Researcher: The target is ribosomal RNA large subunit methyltransferase H from Oligoflexales.

Target sequence: MKIQIVKVGKPADKTYLQLAKKYETRLKSFCKLDSRILKAQDGVEKSTRDLLAKLDIDPTTLRPDPGHVIYTLDERGRNFSSPDLAKTLRTSIDDGRVKTVSFVIGGPYGVPEELKKASQHVWSLSNAVFPSDMAWVMVWEQVYRASTIIRGTSYHHA

Starting binder: MSESELEKMLIENFGLGLQQMGSILKNFKGPKDAKKALLKILDSKLKYLKEFKKQNPDFDLDIEFKRELYKARVKEVYKEIKKEEKKQ

Here is the predicted structure of the unmutated complex.
Amino acid sequence: MKIQIVKVGKPADKTYLQLAKKYETRLKSFCKLDSRILKAQDGVEKSTRDLLAKLDIDPTTLRPDPGHVIYTLDERGRNFSSPDLAKTLRTSIDDGRVKTVSFVIGGPYGVPEELKKASQHVWSLSNAVFPSDMAWVMVWEQVYRASTIIRGTSYHHA
Amino acid sequence: MSESELEKMLIENFGLGLQQMGSILKNFKGPKDAKKALLKILDSKLKYLKEFKKQNPDFDLDIEFKRELYKARVKEVYKEIKKEEKKQ
Repeated sequence: MKIQIVKVGKPADKTYLQLAKKYETRLKSFCKLDSRILKAQDGVEKSTRDLLAKLDIDPTTLRPDPGHVIYTLDERGRNFSSPDLAKTLRTSIDDGRVKTVSFVIGGPYGVPEELKKASQHVWSLSNAVFPSDMAWVMVWEQVYRASTIIRGTSYHHA
Repeated sequence: MSESELEKMLIENFGLGLQQMGSILKNFKGPKDAKKALLKILDSKLKYLKEFKKQNPDFDLDIEFKRELYKARVKEVYKEIKKEEKKQ
């Protein structure tokens, strides 16, 4: 199973890149990783089609490949603690069909409604709204924390 | 208080701190006053992180990561303040 963290648009400051890379390096000890920074498209319709295509989501059904679990970051989503995220990730690990788990952080306009409908999880980091570059770096940290919880559980089973 | 509740408190306080720093752009009264206000918020938030760790020693908190994020936010807001100064 591979974890993919997808950001729409380049971060405004390379300090955010450096901080995200810190947790990317740590997380590589737990799983296969793919970090993608997608070009922001002009116009909502083009942005929507491009994002769905790059996530291999059929635009007519809004259903991803069954082996692809998607978390969309949105301020109106549900708050997940690190143990909650660990529990949902563990479910994907135990389901032998899941090949990829993606976390998608939108640009200034957020993610399109079509992607949220196609996502199994819509995740809000907190009731406070985070700037998108901060949300992206926070997702790296939170996924790492969840992975350490999963490894602790796996250690007890070994 | 559970670790999930502690984590929720921490993330909420962090998010509010970032919002407080960003709000200085709305009340911009000059680069000196804006820088002073940013540093005051930063100092307050770094104190909160230290106190949180002291009160919750078994909680896995990456204080340095949170500190670096706050510093990055201060730099970002300060760059915007300098942009607004140069327009006038």

Modeller: Every structure and binding verdict here is computed, not measured.

Researcher: The binder's Glu7 hydrogen-bonds to target Ser82 and forms a salt bridge with Arg145, while its Ala72 rests against target Thr15 and Tyr16. True or false: E7D+A72V would boost affinity.

Modeller: False; predicted affinity drops sharply, and no reliable pose emerges. Aspartate may be too short to reach those partners, though either substitution could be responsible.

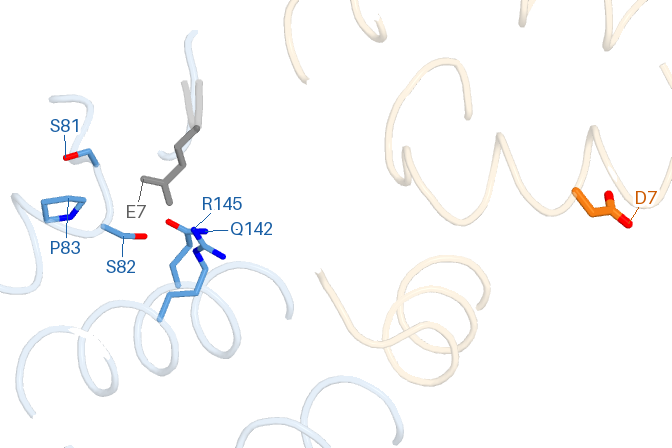
E7D overlaid on the earlier pose near Ser82 and Arg145, with the old side chain gray, the new orange and target residues blue. Only one of the repeated predictions is pictured each time, with dashes for its possible hydrogen bonds; the text follows the consensus of the predictions, so the two can differ.

Researcher: Binder Asp60, in a loop, has no steady contact, while Phe65 in helix 3 meets target Tyr23, Val137, Met138 and Glu141. True or false: relative to the running best, D60E+F65K would favor binding.

Modeller: False; it is predicted to disfavor binding strongly, leaving placement uncertain. Lysine probably puts a charge into a largely greasy patch.

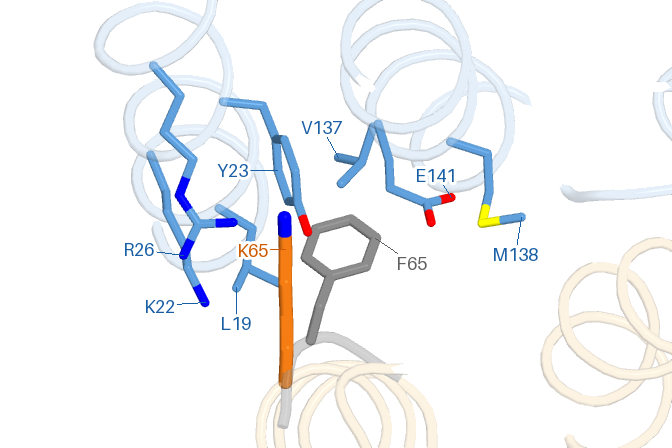
F65K overlaid on the earlier pose near Tyr23, Val137 and Met138.

Researcher: Binder Leu18 and Arg73 both touch target Met134, and Leu18 also meets Phe130. Is L18F+R73F predicted to be the better binder?

Modeller: No, predicted far worse, with no dependable pose. Two rigid rings might crowd Met134.

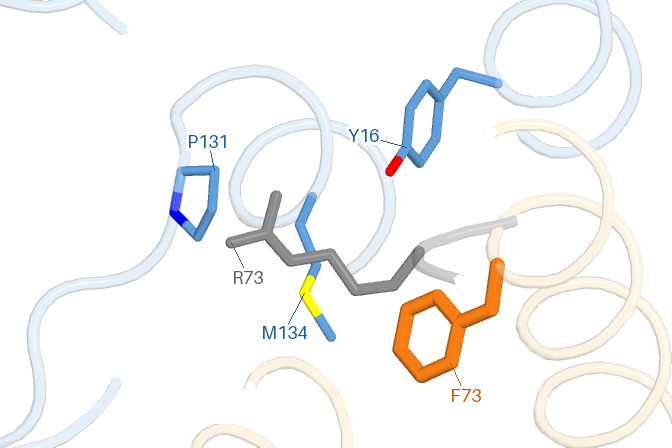
R73F near Tyr16, Pro131 and Met134.

Researcher: Binder Phe59 has no lasting target contact, while Leu69 nestles against target Leu19, Met134 and Val137. True or false: F59A+L69M would raise affinity.

Modeller: False; computed affinity plunges and the docking becomes unclear. Flexible methionine may fit less snugly, or losing Phe59 may unsettle the binder's fold.

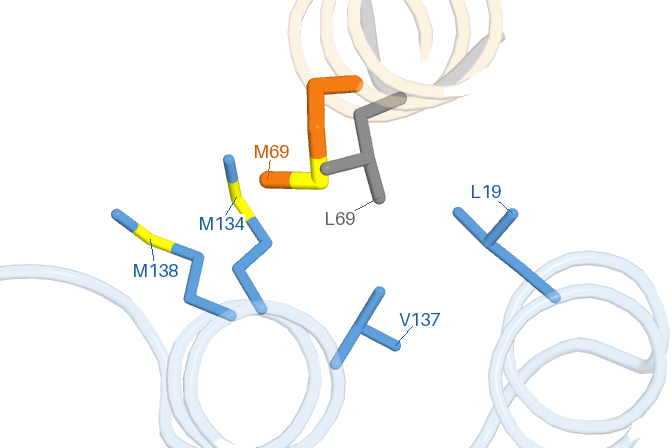
L69M near Leu19, Met134 and Val137.

Researcher: Back to the binder's free Asp60 and to Phe65, on the target's Val137 patch. True or false: D60H+F65Q would favor binding.

Modeller: False; the model strongly disfavors it and finds no convincing pose. Glutamine is neutral, so polarity at 65 may be trouble even without charge, although position 60 changes too.

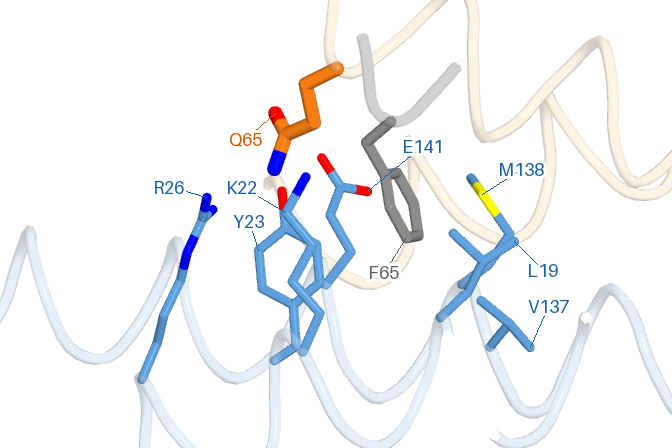
F65Q overlaid on the earlier pose near Tyr23, Val137 and Met138.

Researcher: In helix 1, binder Phe14 lies against target Phe130 and Met138; in helix 3, Glu68 touches target Leu19. Is F14E+E68V predicted to bind better?

Modeller: No, predicted much worse, with no trustworthy pose. Burying a carboxylate between hydrophobic side chains is the likelier cost.

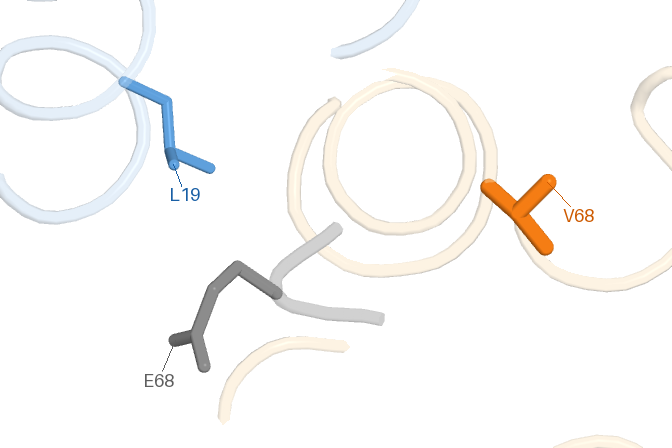
E68V overlaid on the earlier pose beside Leu19.

Researcher: Binder Leu61 grazes target Arg145, and Leu69 sits among Leu19, Met134 and Val137. True or false: L61E+L69M would boost affinity.

Modeller: False; expected affinity falls steeply, and no clear pose shows glutamate pairing with Arg145. Both L69M mutants fare badly, which casts suspicion on methionine without isolating it.

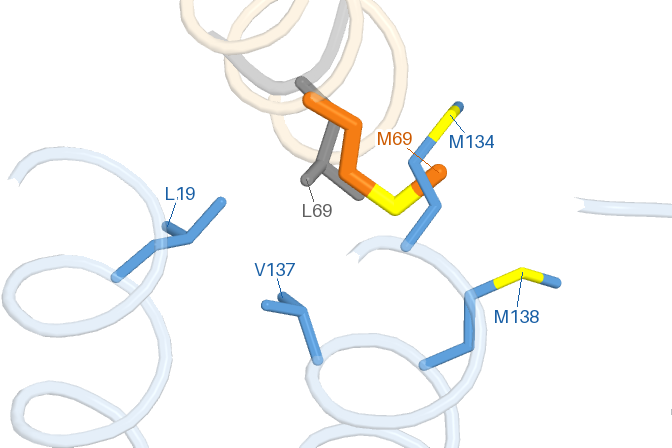
L69M beside Leu19, Met134, Val137 and Met138.

Researcher: Binder Ile11 contacts target Ser126 and Phe130, and Phe14 covers Phe130 and Met138. True or false: I11V+F14R would favor binding.

Modeller: False; predicted binding is far weaker and the pose unresolved. With either charge at 14 faring poorly, that site probably needs a nonpolar group.

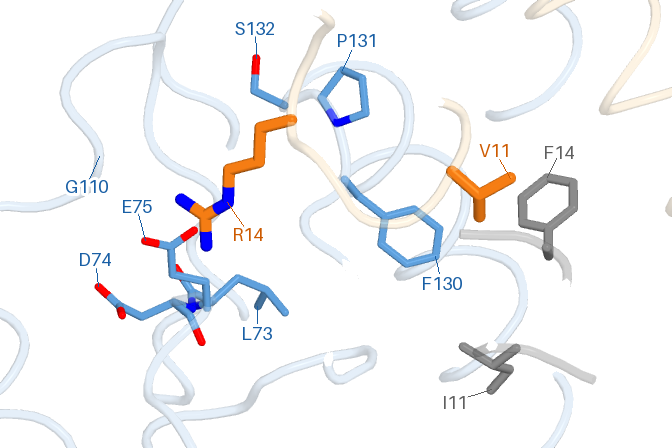
I11V+F14R overlaid on the earlier pose, with Glu75, Phe130 and Pro131 among the residues drawn.

Researcher: Take binder Ile11 again, against target Ser126 and Phe130, with Ala72, against Thr15 and Tyr16. Is I11V+A72G predicted to be the better binder?

Modeller: No, predicted far worse, without a credible pose. Each substitution removes a carbon from the interface, and glycine may also loosen helix 3.

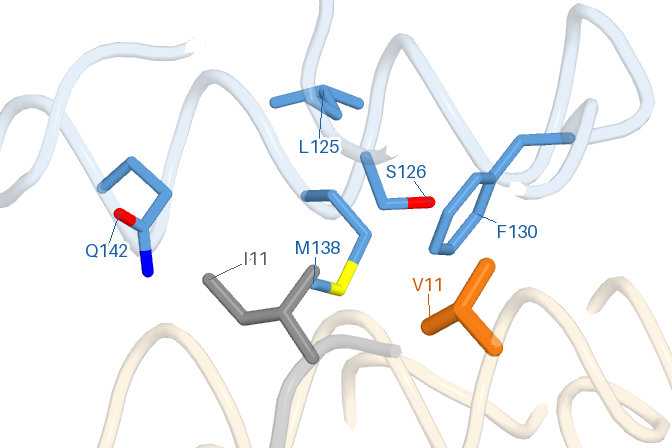
I11V overlaid on the earlier pose near Ser126, Phe130 and Met138.

Researcher: Binder Glu12 hydrogen-bonds to target Asn127, and Phe65 meets Tyr23, Val137, Met138 and Glu141. True or false: E12Y+F65I would raise affinity.

Modeller: False; predicted affinity stays about level, so the start remains the running best. Tyr12 trades the hydrogen bond for packing against target Asn127 and Ala128. Ile65 loses Met138 but gains Leu19, suggesting that a sizeable aliphatic group can replace the ring, at least alongside Tyr12.

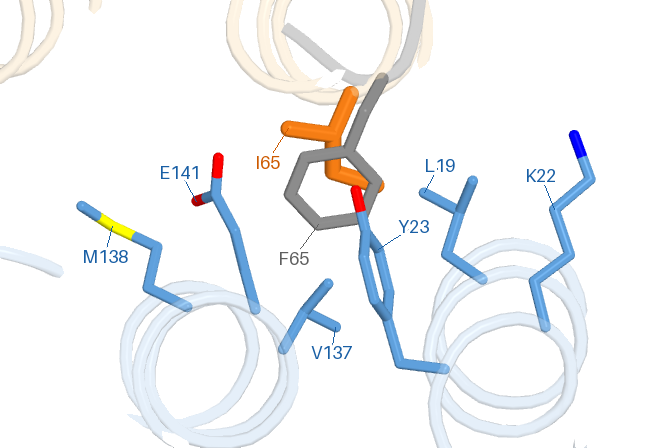
F65I near Leu19, Tyr23, Val137 and Glu141.

Researcher: Binder Leu18 touches target Phe130 and Met134, while Phe65 occupies the Val137 patch. True or false: L18V+F65Y would favor binding.

Modeller: False; it is strongly disfavored in the prediction, with no settled pose. Valine may leave a gap, or tyrosine's hydroxyl may be buried without a partner.

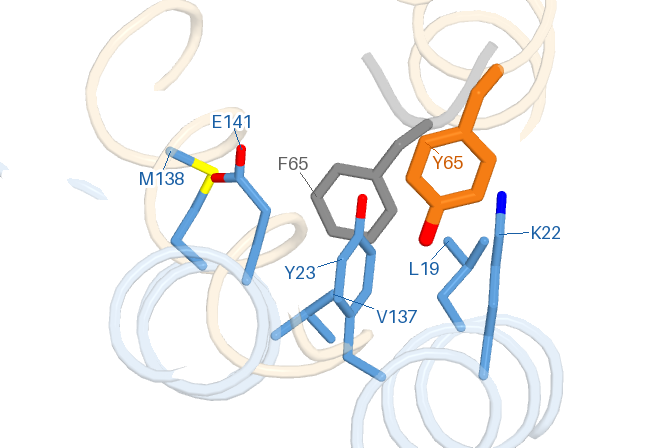
F65Y overlaid on the earlier pose near Tyr23, Val137 and Glu141.

Researcher: Binder Phe59 makes no steady target contact, and Glu68 leans on target Leu19. Is F59D+E68Y predicted to bind better?

Modeller: No, predicted much worse, and its placement is uncertain. The contacts don't explain this, though both positions also change in earlier poor mutants.

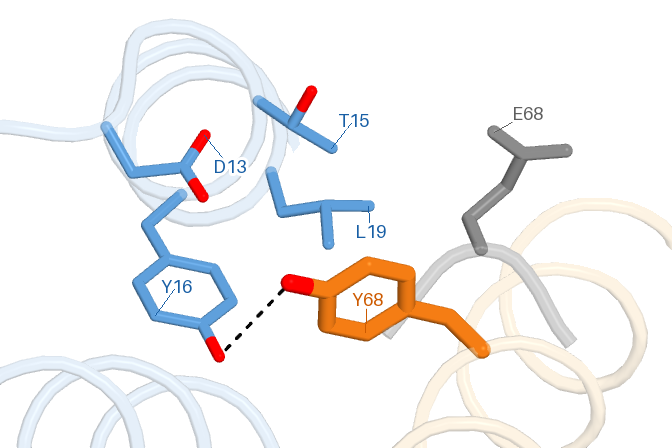
E68Y near Thr15, Tyr16 and Leu19.

Researcher: Binder Gln19 hydrogen-bonds to the backbone of target Val129, and Phe65 lies against Tyr23, Val137, Met138 and Glu141. True or false: Q19E+F65V would boost affinity.

Modeller: False; modelled affinity falls a long way, with no firm pose. Glutamate cannot donate a hydrogen bond as glutamine can, and valine may be too small where isoleucine suffices.

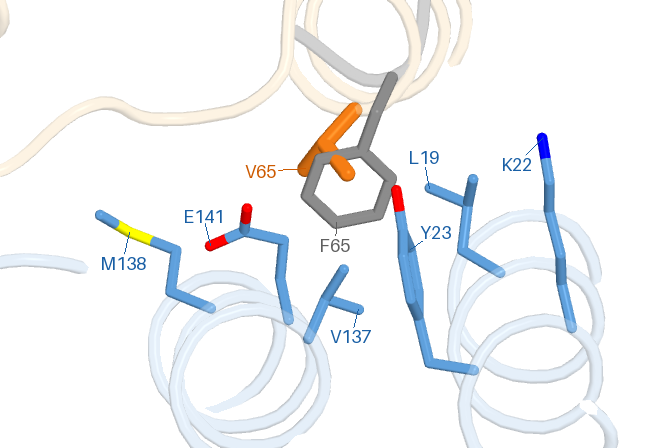
F65V near Tyr23, Val137 and Met138.

Researcher: Binder Leu42, in helix 2, has no steady target contact, while Ala72 touches target Thr15 and Tyr16. True or false: L42K+A72V would favor binding.

Modeller: True, predicted binding improves greatly, and this mutant becomes the running best. Val72 keeps both contacts and adds target Asp13, while Lys42 stays off the interface. Binder Glu7 gains a hydrogen bond to target Gln142 and Leu69 reaches Tyr16, although Glu12 loses its hydrogen bond to Asn127 and Lys79 its salt bridge to Asp13.

Valine may fill the space better, but Lys42 could help indirectly. A72V also appears in the poor E7D mutant, so either Asp7 is costly or valine needs Lys42.

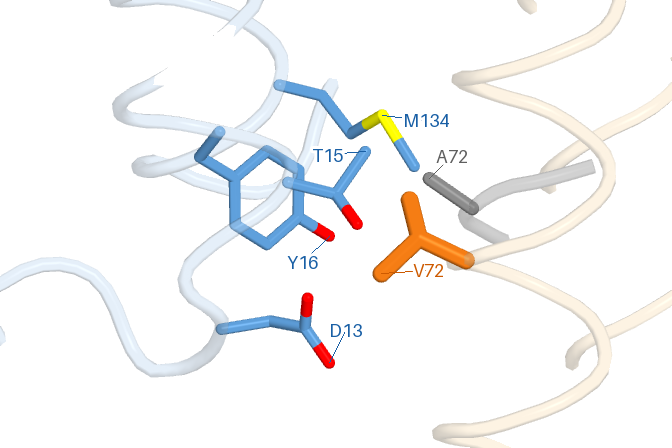
A72V near Asp13, Thr15 and Tyr16.

Researcher: On that background, binder Ser4 brushes target Ser81 and Pro83, and Lys66 just reaches Met138. Is S4A+K66Y predicted to be the better binder?

Modeller: Yes, predicted better, and both substitutions are kept. Tyr66 packs against target Met138, while Ala4 only skims Ser81. The ring plausibly extends the hydrophobic contact, though alanine may also steady helix 1.

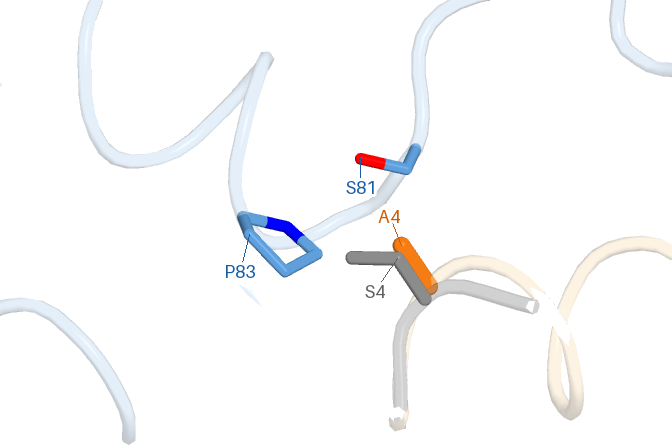
S4A near Ser81 and Pro83.

Researcher: Which design is best overall?

Modeller: The one carrying S4A+L42K+K66Y+A72V, predicted to bind far better than the start, with a confidently modelled interface.

Final binder: MSEAELEKMLIENFGLGLQQMGSILKNFKGPKDAKKALLKIKDSKLKYLKEFKKQNPDFDLDIEFYRELYKVRVKEVYKEIKKEEKKQ

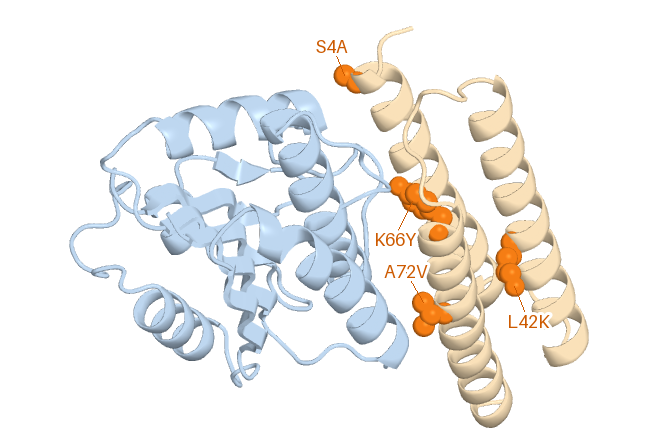
The final complex, with the target pale blue, the binder pale orange and the substituted side chains as orange spheres.

Researcher: What does this target want from a binder?

Modeller: The predictions favor hydrophobic cover from two helices. Binder Ile11, Phe14 and Leu18 cover target Phe130, Met134 and Met138. Position 65 suits a large nonpolar side chain, phenylalanine or perhaps isoleucine, against target Tyr23 and Val137. Nearby, binder Tyr66 meets target Met138, Leu69 meets Leu19 and Met134, and Val72 meets Thr15 and Tyr16.

Polar contacts line the edges: binder Glu7 with target Ser82, Gln142 and Arg145, Asp62 with Lys22 and Tyr23, Lys75 with Asp13, and Glu76 with Tyr16.

The predictions argue against charge at binder position 14, polar groups at 65, methionine at 69, and shortening 7, 11 or 18. Because the substitutions all come in pairs, each of these remains an inference.